A minibinder against a Pseudomonas tail fiber assembly protein

A phenylalanine on a β-strand marks this site on a tail fiber assembly protein from Pseudomonas, with hydrophobic side chains for neighbours and a polar cluster of aspartate, glutamate and histidine close by. The binder is a helical miniprotein of 66 residues. All the structures and outcomes described here are predictions, and none comes from an experiment.

Target sequence: MMKVSSARMPCWNDLAHTTLNLYVTFEETKESLGEIIFTASPNDPELHGRELFERAVALEFGNIAEPGGEMIKTNVLLQRAELTAVANSVIEKLQADVNILQDSVELEIATDKETAALATKKTSLSAWKKYRVLLSRVQEQEGFPTVVQWPEAPGE

Starting binder sequence: MKAEELKELAMKLSPKETAKIVKDNKITEETVIDVAKIFTEEGGLNSKSLGIVTFILKGVEYLDNQ

Predicted structure:
């Protein structure tokens, strides 16, 4: 929870107006970071982000600029990169788990619990790999970059 | 360790794992500020990335005061 000292120059990040950037100074970080470009969202897990979005939409900081075409494309590709990084991390952990469980089976020392866990982990691993493949194809979608159908991340 | 590397690790790792890396590599406040600059060049900080930067800054301050 951060306290906003000042905010200015809001700009939409997409044509659907789902998030916006603005120049923000937070009291907690003004000495270390100064003014930063902050992305405000109505779904921000922190109150300060949700409140900034509401205040910006109420035009407290002036008119909100529309995004340029290159900004729209850049932001979609950044989102893809972030989601891919998460998927890579999950896949790495699942692969390590599968490797250990597979070893127990190959050594003929697997418990019934380990055999069941192996099946579950392999299913999850496959689903996350599929998700990552679909992420890699986002720029090939007909609506890219203005309308993007984001694949849904697997459960856990 | 360079700021780009710290950013990538911090995005992947838990806060405890990140704190260990900060301690083991003697990460400085300057490096963490450079991480914030990288996020800014990538389109700005959101609450997640701001939280990451702030958490690491607090960790560096703690270690500097020991």
């Amino acid at each position: 929870m951060m306290k906003v000292s000042s905010a200015r120059m809001p700009c939409w990040n997409d044509l659907a107006h789902t998030t916006l950037n603005l120049y923000v100074t937070f009291e907690e970080t003004k000495e270390s970071l100064g003014e930063i470009i902050f992305t405000a969202s109505p779904n921000d897990p922190e109150l300060h982000g949700r409140e900034l979005f509401e205040r910006a939409v109420a035009l407290e900081f002036g008119n909100i600029a529309e995004p340029g075409g290159e900004m729209i494309k850049t932001n979609v590709l950044l989102q893809r990169a972030e989601l891919t990084a998460v998927a890579n991390s999950v896949i790495e952990k699942l692969q390590a788990d599968v490797n250990i469980l597979q070893d127990s089976v190959e050594l003929e020392i697997a418990t019934d619990k380990e055999t069941a866990a192996l099946a579950t982990k392999k299913t999850s691993l496959s689903a996350w790999k599929k998700y990552r493949v679909l992420l890699s194809r986002v720029q090939e979608q007909e609506g890219f970059p203005t309308v993007v159908q984001w694949p849904e991340a697997p459960g856990e | 360790m360079k700021a780009e590397e710290l950013k990538e690790l911090a995005m992947k790792l838990s806060p405890k794992e990140t704190a260990k890396i900060v301690k083991d590599n003697k990460i400085t406040e300057e490096t963490v500020i450079d991480v914030a600059k990288i996020f800014t060049e990538e389109g700005g900080l959101n609450s997640k990335s701001l939280g990451i930067v702030t958490f690491i800054l607090k960790g560096v301050e703690y270690l500097d005061n020991q």

That phenylalanine is the target's F38. In the starting model, L50 on the binder's fourth helix rests against it and against target M2 and F26, while binder V53 meets target L33 and binder S47 reaches the polar cluster of D44, E46 and H48. The binder loop leading into this helix pairs with the target strand through the backbone of L45, and its G43 hydrogen-bonds to target N21. From the third helix, binder T40 leans on target I37. Each mutant is a single swap in the current lead, meaning the best design so far, and is judged against it.

S47Q lengthens the serine at the start of the binder's fourth helix, which hydrogen-bonds to target D44 and H48 and lies against E46. After this swap, the binder is predicted to bind far more loosely. The mutant cannot be placed on the target reliably, so there are no new contacts to read. Glutamine probably carries its polar group too far out to replace the short hydroxyl.

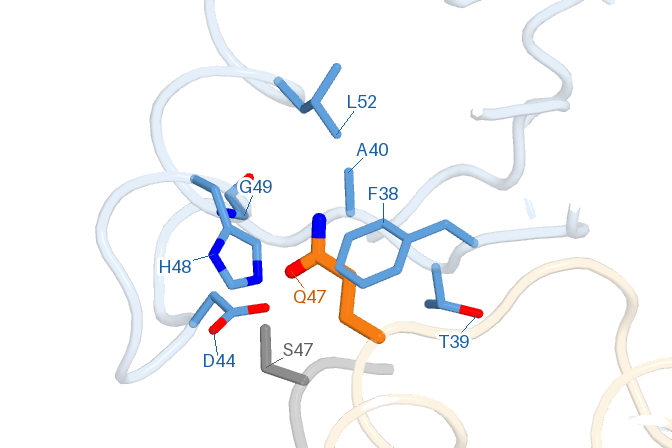
S47Q laid onto the earlier design's pose, with the old side chain in gray, the new one in orange, and target residues including F38, D44 and H48 in blue. Dashes in these pictures mark polar contacts in a single prediction; some don't hold up in repeat predictions, and the text doesn't count them.

K20R exchanges one positive side chain for another on the binder's second helix, where the lysine has no steady contact with the target. Predicted affinity improves. The arginine makes no lasting contact either, so the interface does not explain the gain. K20R is carried forward in the current lead.

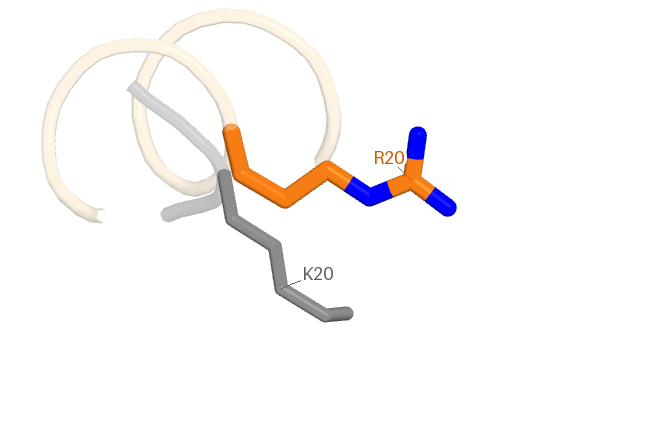
K20R on the binder, with no target residue near enough to be drawn.

V53E puts an acid on the fourth helix in place of the valine that sits against target L33. The modelling gives reason to expect much weaker binding, and it yields no dependable complex. The likely trouble is that a carboxylate pressed against a leucine gives up water and gets no polar partner in return.

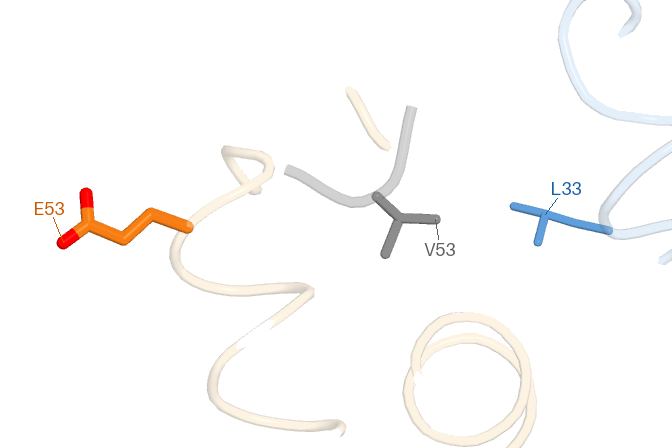
V53E laid onto the earlier design's pose, beside target L33.

L50M changes the fourth-helix leucine that, in the current lead, nestles among target M2, F26, I36 and F38. The prediction is severely impaired binding, with no well-defined arrangement of the two proteins. Methionine is hydrophobic and similar in size, but it is unbranched and more flexible, which suggests that this patch is sensitive to shape.

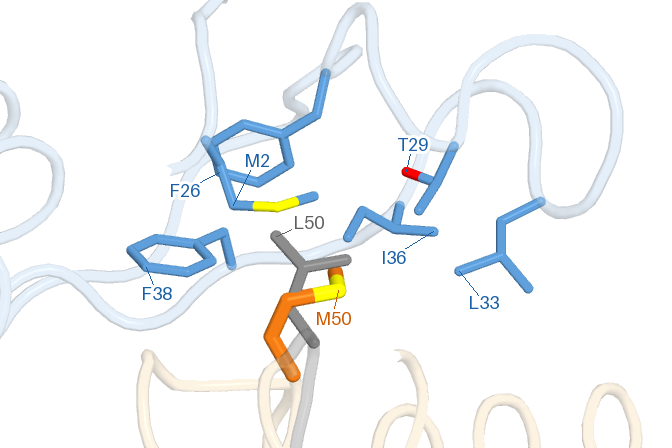
L50M among target M2, F26, I36 and F38.

L50T offers the same hydrophobic patch a smaller, partly polar residue in place of the leucine. This mutant shows a large loss in computed affinity, and its position on the target is uncertain. Threonine presumably falls short of the target's aromatic rings while bringing a hydroxyl into oily surroundings.

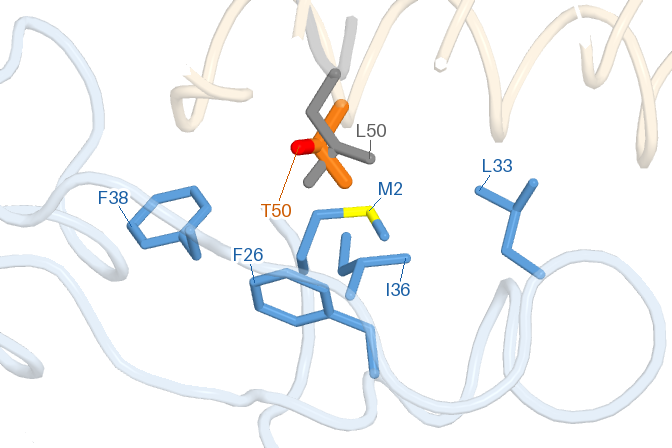
L50T with target M2, F26, L33, I36 and F38.

E29P sits early in the binder's third helix, where the glutamate only grazes target S32. After the swap, the binder is expected to bind more loosely. The proline has no consistent contact with the target. So faint a contact is a thin explanation for the loss, and proline's constraint on the backbone or the missing charge may also matter.

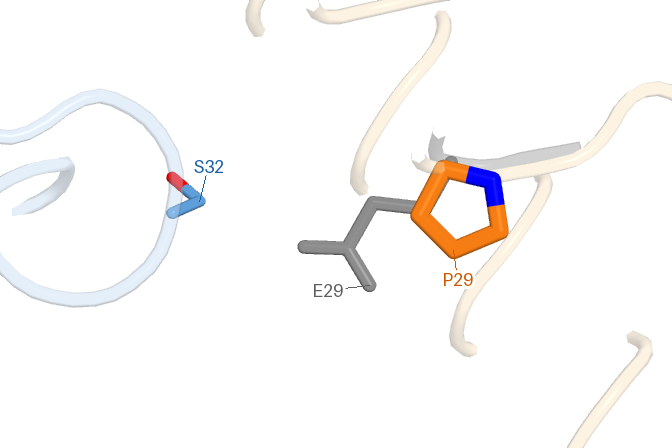
E29P near target S32.

L57F places an aromatic ring farther along the fourth helix, where the leucine of the current lead lies against target L33. Predicted affinity is sharply reduced. The phenylalanine still meets L33 and also presses on target S32, so the contacts alone do not account for the drop. The rigid ring may sit less comfortably against this target helix, and touching more of the target need not mean fitting it better.

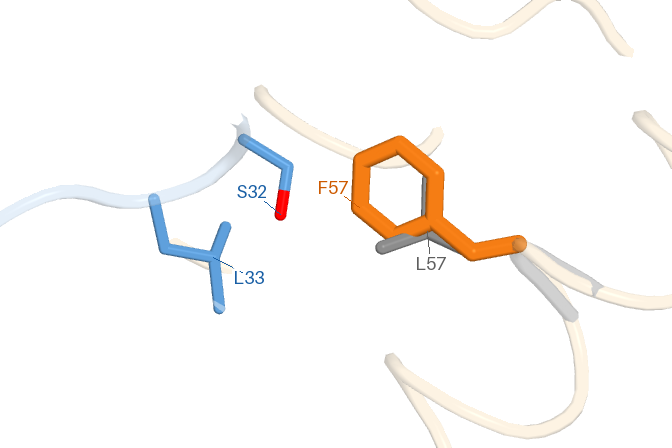
L57F beside target S32 and L33, with the old binder laid onto the new pose.

L50V shortens the leucine that contacts target M2, F26, I36 and F38, while keeping it purely hydrocarbon. The calculation points to much weaker binding and leaves the docking unresolved. Valine has roughly the shape of threonine without the hydroxyl, so polarity is unlikely to be the whole story at this position. Both branch close to the backbone and probably lack the reach of leucine.

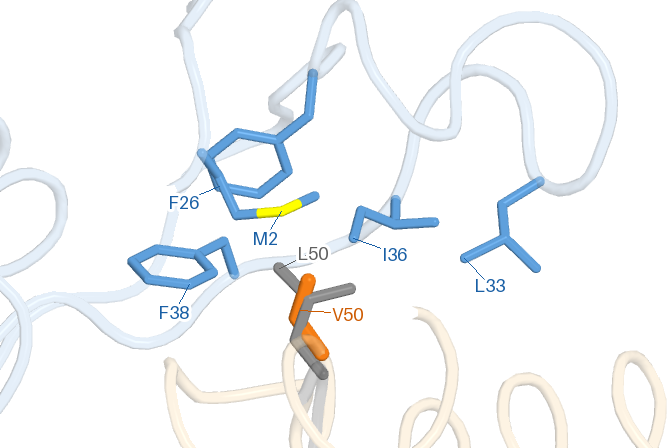
L50V facing target M2, F26, L33, I36 and F38.

S47Q comes up again, now in a binder carrying K20R, and replaces the same serine bonded to target D44 and H48. Modelled binding is badly impaired, once more without a trustworthy pose. The distant arginine apparently does nothing to make a longer side chain acceptable here.

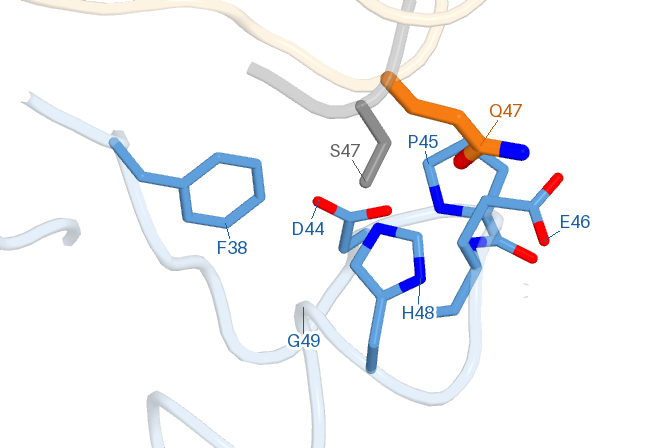
S47Q laid onto the earlier design's pose, near target D44, P45, E46 and H48.

N46H alters the binder loop just before the fourth helix, where the asparagine brushes target F38 and T39. The result is a large predicted loss in affinity. No convincing complex emerges, which is more than such light contacts would suggest. One possibility is that the bulkier ring disturbs the loop and with it the flanking binder residues, L45 and S47.

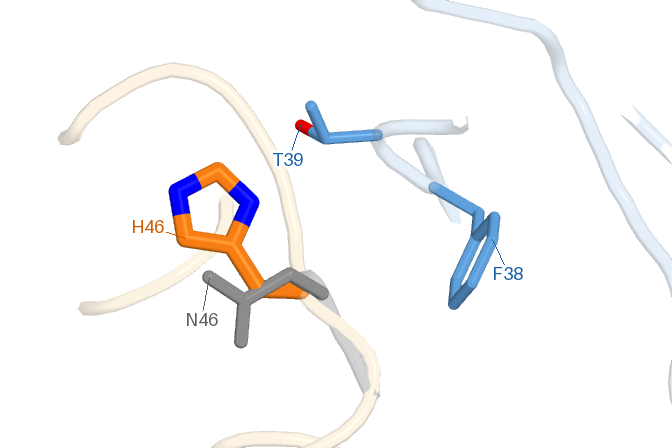
N46H next to target F38 and T39.

A36I enlarges an alanine on the binder's third helix that only just reaches target L33. With isoleucine there, the binder is predicted to hold far more loosely, and it has no settled position on the target. Extra hydrophobic bulk beside a leucine can help when there is a gap to fill. Here there may be no room, either against the target or among the binder's own helices.

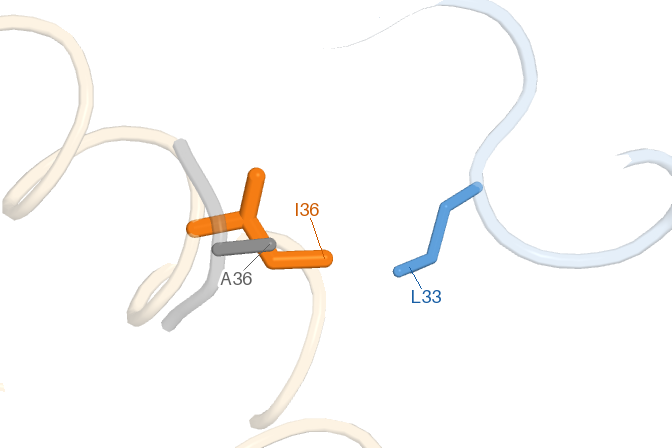
A36I beside target L33.

S47N gives the binder a short amide in place of the hydroxyl that bonds to target D44 and H48. Computed affinity is greatly reduced, and the pose is too uncertain to interpret. Asparagine can donate and accept hydrogen bonds and is shorter than glutamine, yet even this modest step up from serine seems to spoil the geometry.

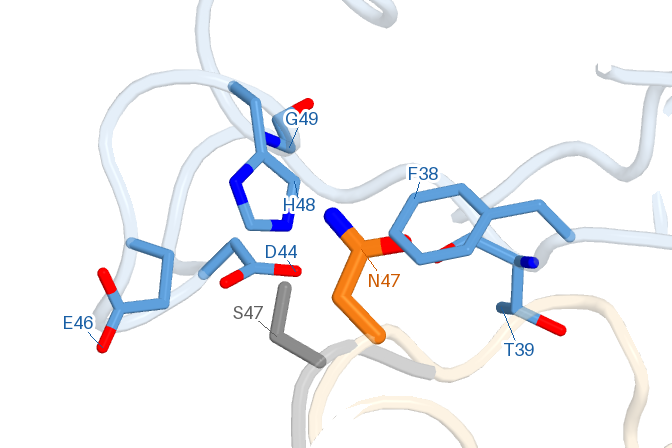
S47N laid onto the earlier design's pose, with target F38, D44, E46 and H48.

L50F sets an aromatic ring where the leucine meets target M2, I36 and the rings of F26 and F38. There is reason from the modelling to expect far weaker binding. No reliable complex forms in the prediction, perhaps because the ring is too broad for the space. With smaller, larger and more flexible replacements all faring poorly, the patch appears to select for leucine's particular shape.

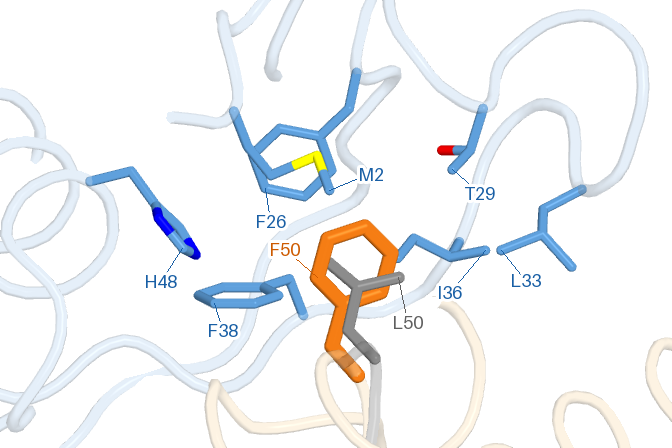
L50F among target residues including M2, F26, I36 and F38.

N46T puts a threonine in the binder loop, replacing the asparagine that lightly touches target F38 and T39. The prediction is improved binding. Threonine skims the same residues, so no new contact explains the gain. Its compact, β-branched side chain favors an extended backbone and may help set the loop against the target strand in a way that histidine does not. The current lead now carries K20R and N46T.

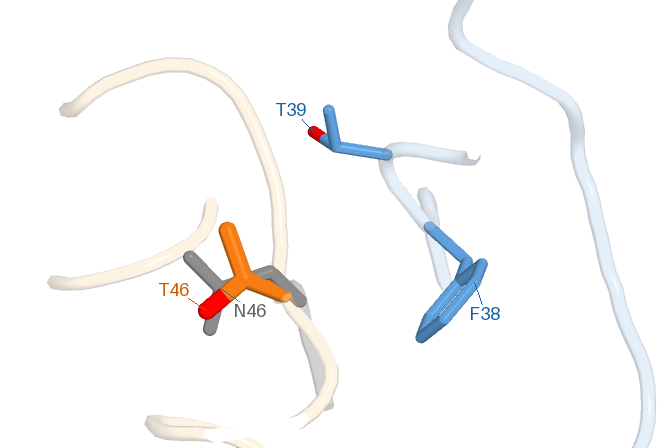
N46T next to target F38 and T39.

S47H brings an imidazole to the position where serine bonds to target D44 and H48 and rests on target E46. This mutant suffers a large loss in predicted affinity, with no credible placement on the target. Histidine could in principle pair with an acid, but like glutamine and asparagine it probably needs more space than this spot allows.

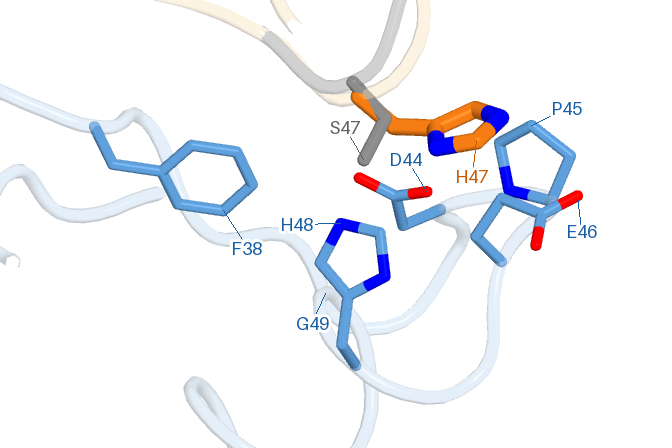
S47H near target F38, D44, E46 and H48.

L45H changes the binder loop residue whose side chain lies on target I36 and whose backbone hydrogen-bonds with that of target I37 and T39. After the swap, the binder is expected to bind much more loosely, and its bound geometry is unclear. Histidine has the same backbone groups to offer, so the side chain is the likely cause. Leucine's hydrophobic packing may be what holds the loop in register for those bonds.

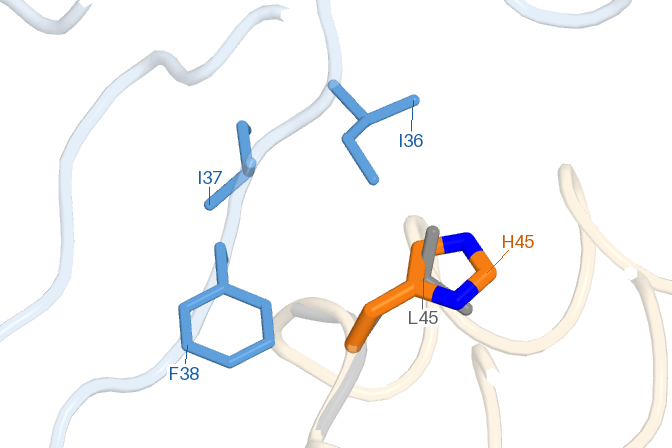
L45H alongside target I36, I37 and F38.

T40Q lengthens the polar residue on the binder's third helix that leans on target I37. Predicted affinity improves. The glutamine lies against both I36 and I37 of the target and adds a hydrogen bond to the backbone of I37. Its length plausibly lets the methylenes cover hydrophobic surface while the amide reaches a backbone group beyond threonine's range. T40Q joins K20R and N46T in the current lead.

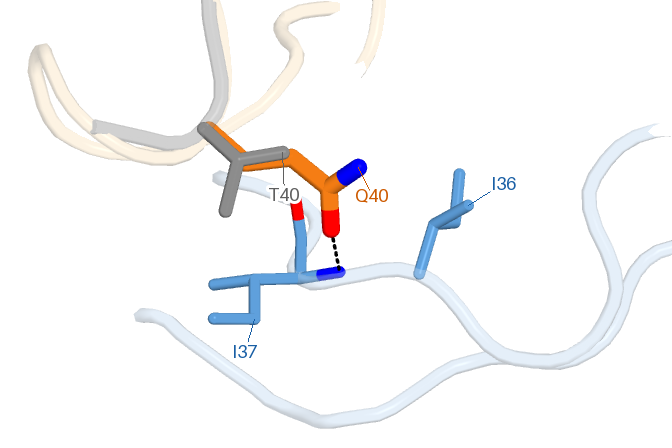
T40Q against target I36 and I37.

Q40W replaces that glutamine, with its packing on target I36 and I37 and its bond to the I37 backbone, by a large aromatic residue. The calculation leads us to expect much weaker binding. Tryptophan still covers both isoleucines, but the hydrogen bond is gone. That loss, perhaps together with the difficulty of fitting a rigid indole, seems to outweigh any added hydrophobic surface.

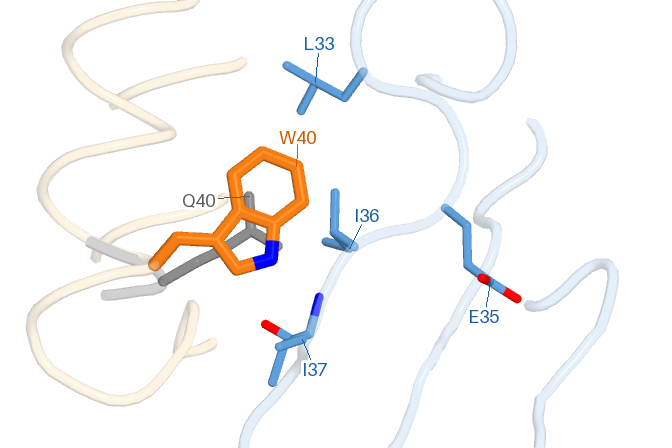
Q40W with target L33, E35, I36 and I37.

The best design of the run therefore carries K20R, T40Q and N46T. It is predicted to bind far better than the starting design, and its interface is modelled with confidence.

Final binder sequence: MKAEELKELAMKLSPKETARIVKDNKITEETVIDVAKIFQEEGGLTSKSLGIVTFILKGVEYLDNQ

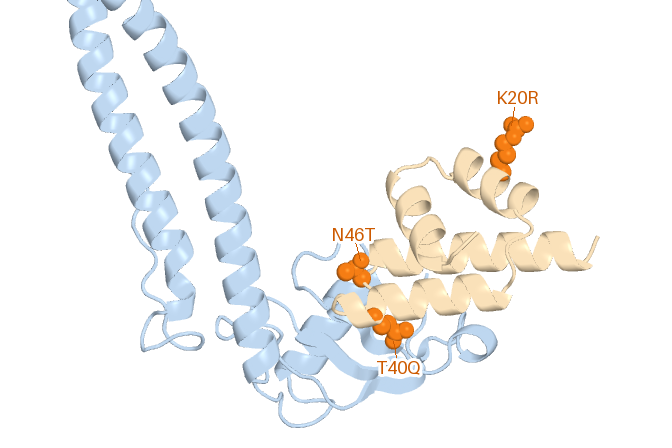
The whole final complex, with the target in pale blue, the binder in pale orange, and the side chains that differ from the start as orange spheres.

For this target, the predictions favor a binder that follows the strand from I36 to T39 and fits closely into the surfaces beside it. Binder L45 pairs with the backbone of target I37 and T39 while laying a hydrophobic side chain on I36, and the backbone of binder G43 bonds to target N21 and T39. At binder position 40 the preferred residue is glutamine, which can both pack on the strand and hydrogen-bond to it. On the fourth helix, the models favor a small hydroxyl at 47 for target D44 and H48, and leucine at 50 for target M2, F26, I36 and F38. Aliphatic residues at 53 and 57 cover target L33, with binder L57 also reaching target S32. Threonine at binder position 46 and arginine at 20 are favored as well, although neither adds a contact.

The same predictions argue against enlarging binder S47 or A36, reshaping L50, putting an acid at 53 or a proline at 29, placing histidine at 45 or 46, and using bulky aromatics at 40 or 57. A close match in shape and a well-placed hydrogen bond appear to count for more here than added hydrophobic bulk.